A nanobody against an Ig-like domain of IgLON5

The surface this nanobody covers is a face of strands, with their adjoining loops, on an Ig-like C2-type domain of human IgLON family member 5. It mixes small polar side chains with charged ones and a few nonpolar patches. Every structure and binding outcome described here comes from computation, not measurement.

Target: PARIVNISSPVTVNEGGNVNLLCLAVGRPEPTVTWRQLRDGFTSEGEILEISDIQRGQAGEYECVTHNGVNSAPDSRRVLVTVNYP

Starting binder: QVQLAETGGGLVQPGGARTLSCAASESLLNVIFMGWYRQAPGKPRELVAEIYSDGNLRYGDSLKGRFTISRDNAANTVNLQMNNLAPEDTALYYCNAMYFEGRRHKNYWGQGTQVTVSS

Computed backbone of the complex, before any changes:
């Protein structure tokens, strides 16, 4: 079953900055990885989520969800993104 | 292509209760998570409740234990029981599901069902 083996630490960034979140998973078959913003349900497929020119509304918990189709629960972990603004 | 159909919306008085239902056009056996978001006018969309394939539940922080989500795999539905409704619960409630299909994550949204709480 899919298992997360590396994930970004919590991030603090100023508004207008850039954020890259990484989530690496292993398993057989090779797992599929999706990032989601928990607050509003936005999703982005892939191990890397890139956010350019981040706005205060994009702060919050992001979740890496991974699954490889094996009869088991998906593995998931959350990362907090904090956006500073004046 | 999965279709999600919400039912159960409508007008309700403060303190009342309502159950929302979301019917999926495909089996829930391939669902990674399924649940509900809501959006009030002029506000960002927010998580209400969701249930993962392993049965784990997540609720939005603002609900104060008033809402309960459940899944019926035989009926391909996810239901949201809402109790002690207040005007701040007025919103368009969307069903959301992520499926594992063809080794891809596929994210689907319903059209929404309106819940209006007014005295």
């Amino acid at each position: 079953p899919a298992r997360i083996v590396n994930i970004s630490s919590p991030v603090t960034v100023n508004e207008g900055g850039n954020v890259n979140l990484l989530c690496l998973a292993v398993g057989r078959p090779e797992p599929t990885v999706t990032w989601r913003q928990l607050r509003d349900g936005f999703t982005s497929e892939g191990e890397i989520l890139e956010i350019s020119d981040i706005q205060r509304g994009q702060a919050g918990e992001y979740e890496c969800v991974t699954h490889n189709g094996v009869n088991s629960a998906p593995d998931s972990r959350r990362v907090l993104v904090t956006v500073n603004y004046p | 292509q999965v279709q999600l159909a919400e039912t159960g919306g409508g007008l309700v008085q403060p303190g009342g209760a309502r159950t929302l239902s979301c019917a999926a056009s495909e089996s829930l056996l391939n669902v990674i998570f399924m649940g509900w978001y809501r959006q009030a006018p002029g506000k960002p969309r927010e998580l209400v409740a969701e249930i993962y394939s392993d049965g784990n539940l997540r609720y939005g922080d603002s609900l104060k234990g008033r809402f309960t989500i459940s899944r019926d795999n035989a009926a391909n539905t996810v239901n949201l029981q809402m109790n002690n409704l207040a005007p701040e619960d007025t919103a368009l409630y969307y069903c959301n599901a992520m499926y594992f299909e063809g080794r891809r994550h596929k994210n689907y949204w319903g059209q929404g069902t309106q819940v209006t709480v007014s005295s």

Numbering runs sequentially along each chain, without an antibody scheme. At the outset, binder F33, Y37, E50 and Y52 surround target R36, while the binder's framework meets the target loop at L38 to D40. CDR3 lies across target T32 to T34, T43, E45 and H67 to G69. Each step changes the binder and is compared with the working design, the best so far.

Step 1. What I to S at position 32, F to I at 33 and Y to F at 52 do together is reduce predicted binding. Originally, I32 lies against target H67 and P74, F33 rests on target R36, and Y52 hydrogen-bonds to target R36 and E63. The variant gives up nonpolar bulk, a ring and the tyrosine hydroxyl at once, and cannot be placed reliably, so no single cause stands out.

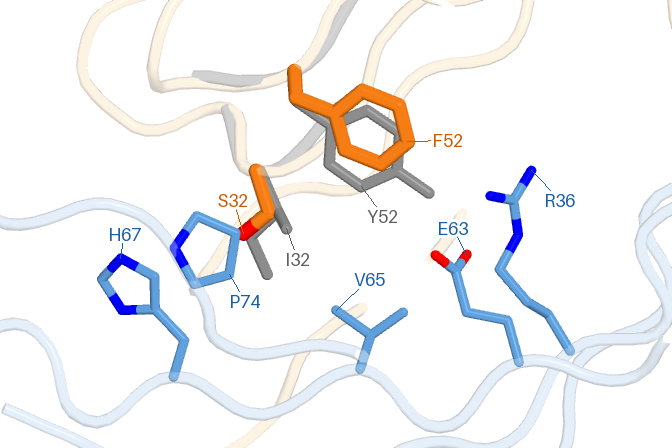
Y to F at 52 and I to S at 32, overlaid on the earlier pose near target R36, E63, H67 and P74, with old side chains gray, new ones orange and target residues blue. The close-ups each come from a single predicted structure, whose polar contacts are dashed; the text counts only contacts that most of the models share.

Step 2. For F to D at position 33, D to M at 54 and H to L at 105, the computed verdict is strongly detrimental. Binder D54 normally touches target A73, and H105 hydrogen-bonds to target T34, which a leucine side chain cannot do. With the ring at 33 also gone and no dependable model of the complex, the effects cannot be separated.

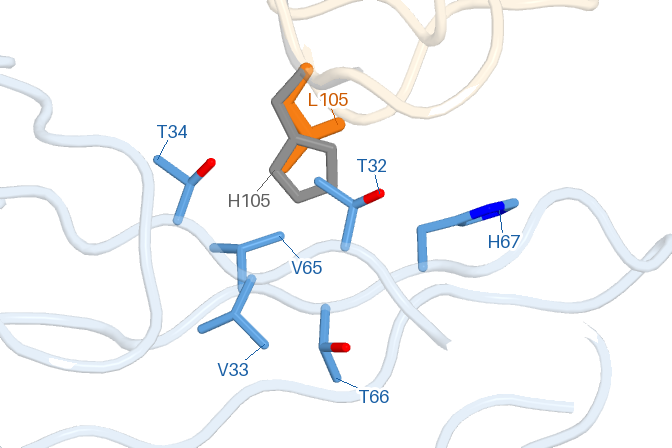
H to L at 105, overlaid on the earlier pose near target T32, T34 and V65.

Step 3. According to the prediction, the variant with R to W at position 58 and N to I at 96 binds far worse than the working design. Binder R58 lies on target L38, and N96 only grazes target R36. A bulky indole may fit poorly on this charged patch, but the variant's placement is too uncertain to tell.

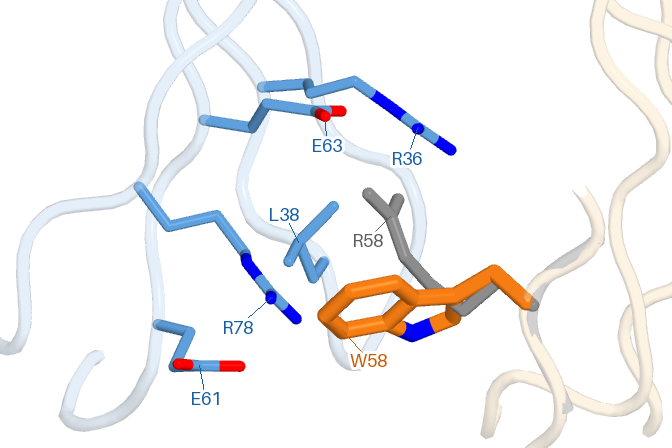
R to W at 58, overlaid on the earlier pose near target R36, L38, E63 and R78.

Step 4. With N to H at position 107, association is predicted to be favored over the working design. The asparagine in CDR3 hardly reaches target G41 and T43, whereas histidine lies against T43 and hydrogen-bonds to it. A polar ring plausibly suits threonine, which offers both a methyl and a hydroxyl. H107 is carried forward.

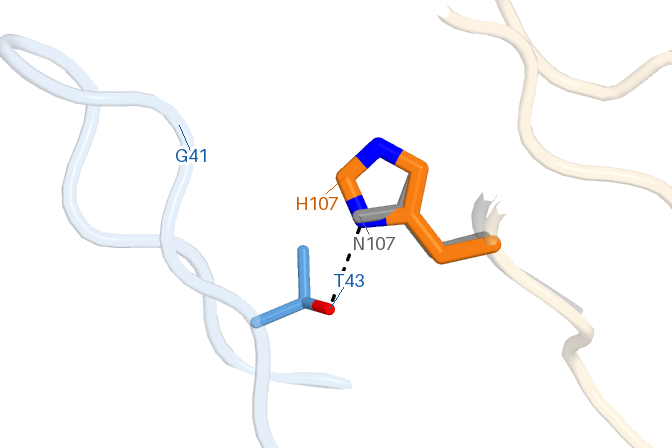
N to H at 107, beside target G41 and T43.

Step 5. The effect of Y to W at position 52 and N to R at 56 is a large boost in predicted binding. Tryptophan surrenders the tyrosine's hydrogen bonds to target R36 and E63 but spreads over E63, V65, P74 and S76. Arginine, replacing an asparagine with no lasting contact, hydrogen-bonds to target S76 and the P74 backbone. Broader burial and longer reach may both contribute, and both changes join the working design.

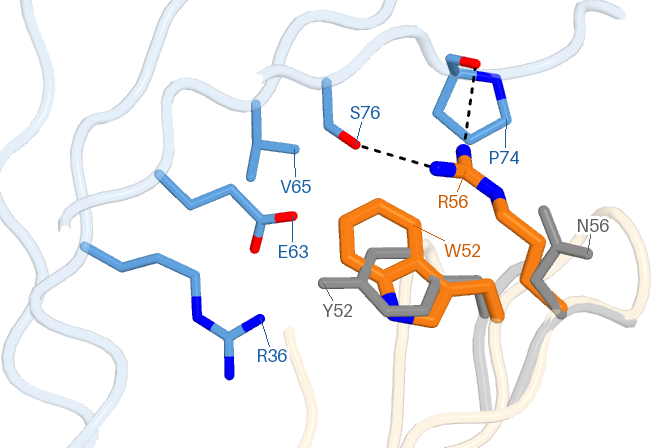
Y to W at 52 and N to R at 56, with target E63, V65, P74 and S76.

Step 6. For F to D at position 33, F to L at 100 and H to L at 107, the modelled verdict is heavily unfavorable. The changes remove the ring on target R36, the ring over target H67 to G69, and the side chain bonded to target T43. No credible arrangement emerges to show which loss matters most.

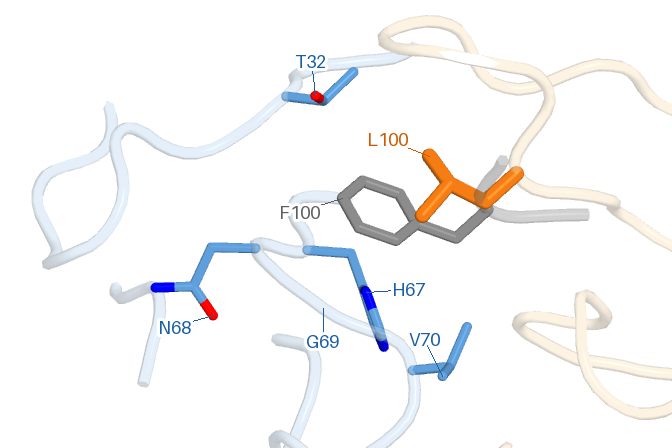
F to L at 100, near target H67, N68 and G69.

Step 7. The variant with I to L at position 32, F to V at 100 and R to Y at 103 is predicted to bind worse than the working design. L32 and V100 both still touch target H67, but the first loses P74 and the second N68 and G69. Y103 drops arginine's hydrogen bond to the target E30 backbone. Thinner coverage around H67 is a likely explanation.

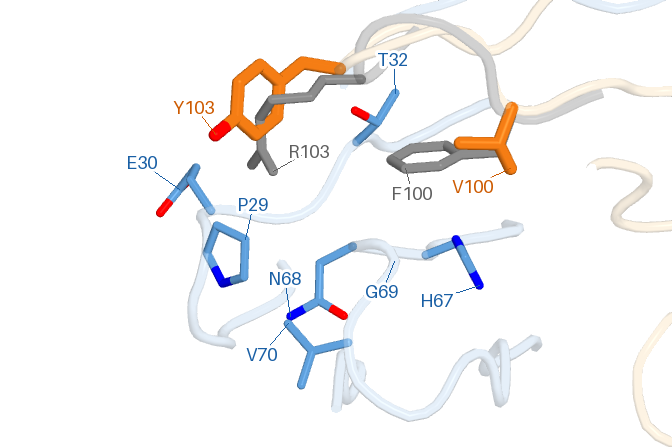
R to Y at 103 and F to V at 100, with target E30, T32 and H67 to G69.

Step 8. With L to R at position 29 and F to R at 100, association is disfavored in the prediction. Either residue at 29 merely brushes target V70, and R100 covers target H67 to G69 as phenylalanine does. Binder R103 and H105 lose their contacts with target E30 and V65, respectively, but the contacts offer no clear explanation.

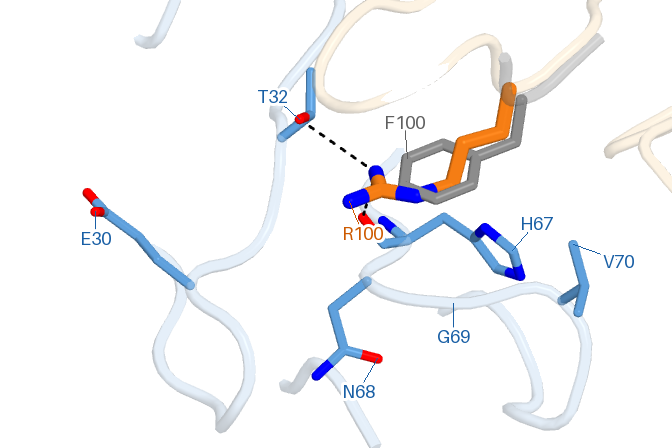
F to R at 100, over target H67, N68 and G69.

Step 9. What F to D at position 33 does on its own is sharply reduce predicted binding. An acid might seem a natural partner for target R36, yet no reliable complex forms in the model. Binder E50 already pairs with that arginine, so a broad face against it may be worth more than another charge. This change alone could account for steps 2 and 6.

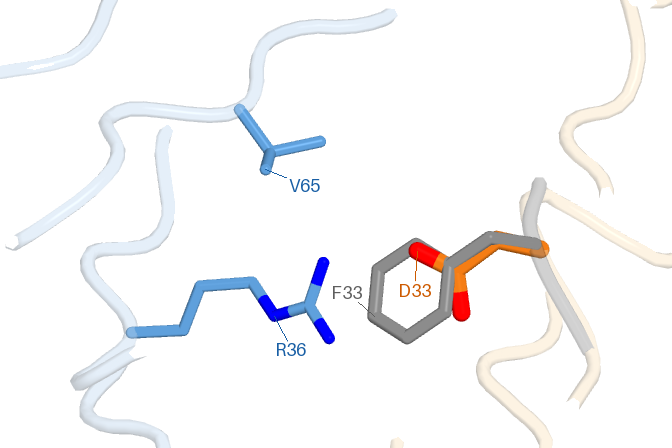
F to D at 33, overlaid on the earlier pose near target R36 and V65.

Step 10. For F to G at position 33, the computed verdict is severely detrimental. Glycine leaves no side chain to rest on target R36, and the binder again lacks a trustworthy placement. Since no charge is added, the missing ring is probably the problem shared with aspartate.

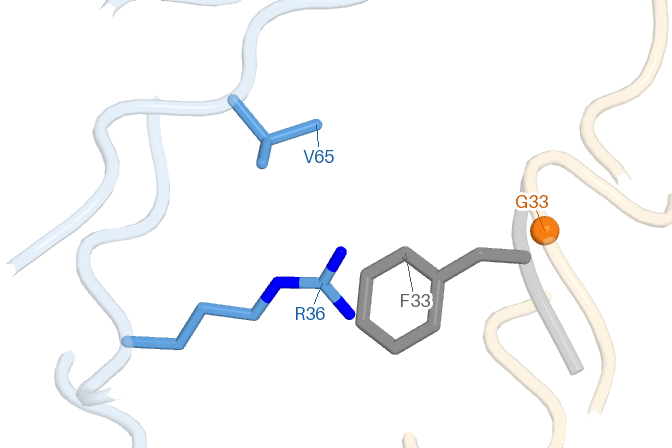
F to G at 33, near target R36 and V65.

Step 11. According to the prediction, the variant with I to F at position 32 and R to K at 104 binds much worse. Phenylalanine keeps target H67 but loses P74, as leucine did. Lysine retains the positive charge but not arginine's salt bridge to target E45, perhaps because it is shorter and has fewer hydrogen-bond donors. Either loss could be responsible.

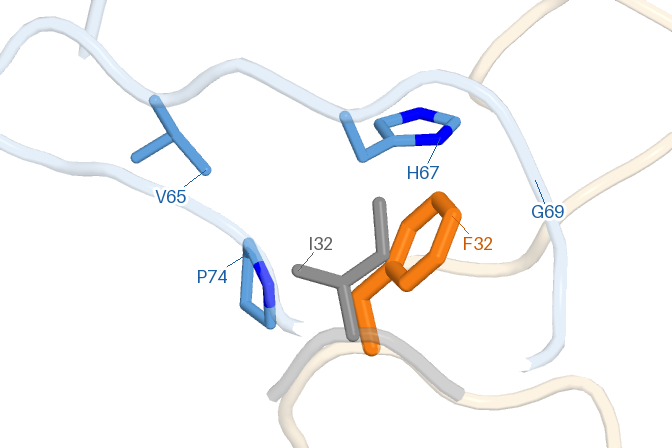
I to F at 32, near target H67 and P74.

Step 12. With I to P at position 32, predicted association is strongly disfavored relative to the working design. Isoleucine spans target H67 and P74, while the proline variant cannot be positioned with confidence. Proline shortens the reach and constrains the backbone, which may also disturb neighboring binder F33.

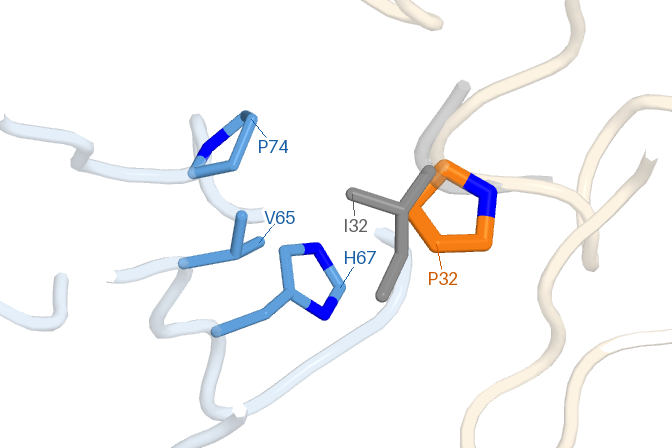
I to P at 32, overlaid on the earlier pose near target H67 and P74.

Step 13. Together, N to K at position 30 and R to Y at 56 lower predicted binding. Lysine settles against target V70, which asparagine only skims. Tyrosine, however, makes no persistent contact where arginine bonds to target P74 and S76. This suggests that the lost hydrogen bonds outweigh the new packing.

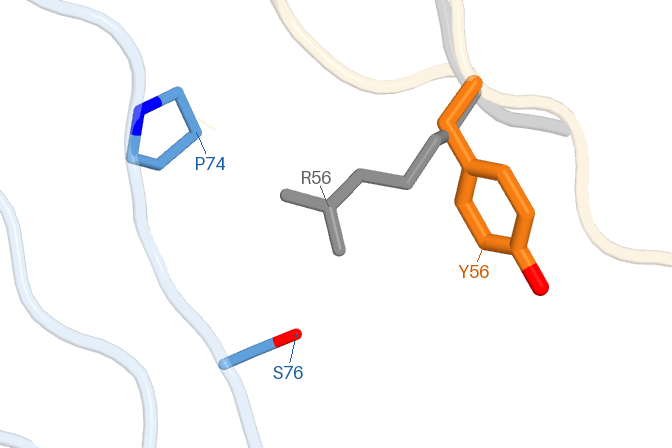
R to Y at 56, near target P74 and S76.

Step 14. For R to K at position 103, the modelled verdict is inconsequential. Lysine loses the contacts with target P29 and E30 but keeps the backbone hydrogen bond to T32. The arginine's side-chain contacts therefore seem dispensable, though the working design retains R103.

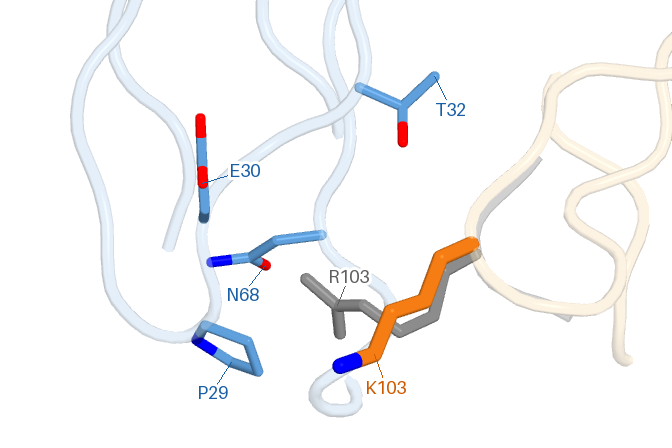
R to K at 103, near target P29, E30 and T32.

Step 15. The variant with R to I at position 58, M to S at 98 and H to I at 105 is expected to bind worse than the working design. I58 forfeits the salt bridge that R58 now makes with target E63, and S98 falls short of target T43. I105 still packs on the strands but loses the hydrogen bonds to target T34 and E45. Relief from repulsion near target R36 and R78 apparently does not compensate.

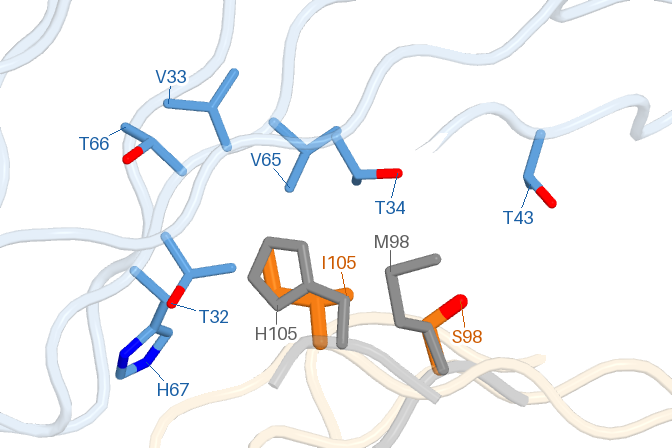
H to I at 105 and M to S at 98, with target T32, T34, T43 and V65.

Step 16. With F to Y at position 33, H to Q at 105 and K to P at 106, predicted association is favored over the working design. Tyrosine keeps the ring on target R36 and adds a hydrogen bond. Q105 bonds to target T32 and the backbones of V65 and H67, while its own backbone bonds to T34 and E45. An amide, both donor and acceptor, suits such polar strands. P106 scarcely meets target E45 but may stiffen CDR3, and binder M98 shifts from target T43 toward V65. All three changes are kept, with the credit undivided.

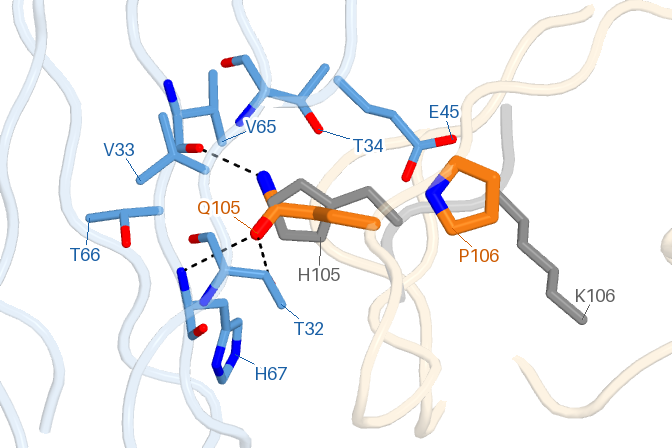
H to Q at 105 and K to P at 106, with target T32, T34, E45, V65 and H67.

Step 17. What M to Q at position 98 does is greatly reduce predicted binding. Methionine packs on target T34 and V65, whereas glutamine trades that packing for a hydrogen bond to T34. Binder Y33 also loses its bond to target R36, and Q105 its backbone bond to T34. The site seems to prefer a nonpolar filler.

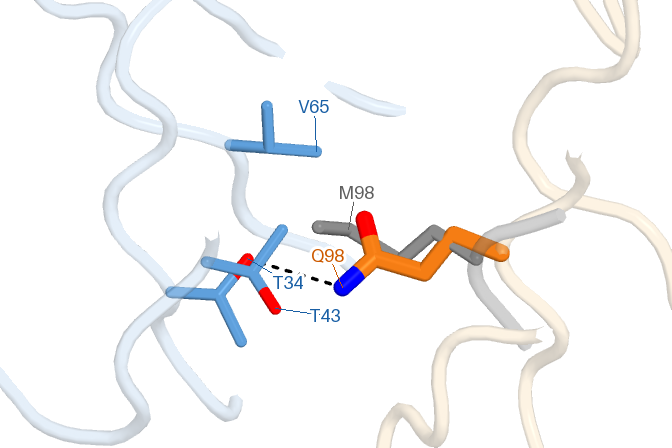
M to Q at 98, near target T34, T43 and V65.

The best design is that of step 16, which includes the changes from steps 4 and 5. It has a confidently modelled interface and is predicted to bind far better than the starting binder.

Final binder: QVQLAETGGGLVQPGGARTLSCAASESLLNVIYMGWYRQAPGKPRELVAEIWSDGRLRYGDSLKGRFTISRDNAANTVNLQMNNLAPEDTALYYCNAMYFEGRRQPHYWGQGTQVTVSS

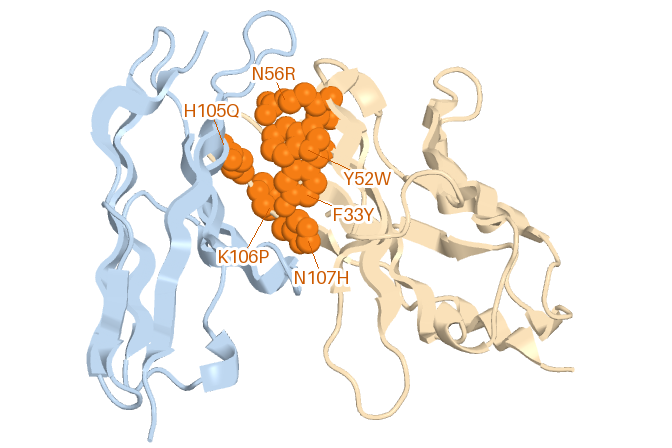
The final complex, with the target pale blue, the binder pale orange and side chains that differ from the start as orange spheres.

On this target, the predictions favor an aromatic ring at binder position 33 against target R36, isoleucine at 32 spanning H67 and P74, methionine at 98 on T34 and V65, and a polar ring at 107 beside T43. Binder Y37, R45, L47 and E50, never varied, hold target R36 and the loop after it.

Evidence from combined changes also favors a broad ring at 52 over target V65 and P74, phenylalanine at 100 over H67 to G69, and glutamine at 105 among the strands. It supports arginines at 56, 58 and 104 for target S76, E63 and E45, respectively, while position 103 tolerates lysine. The predictions argue against stripping the ring from 33, placing proline at 32, or exchanging the nonpolar packing at 98 for a polar contact.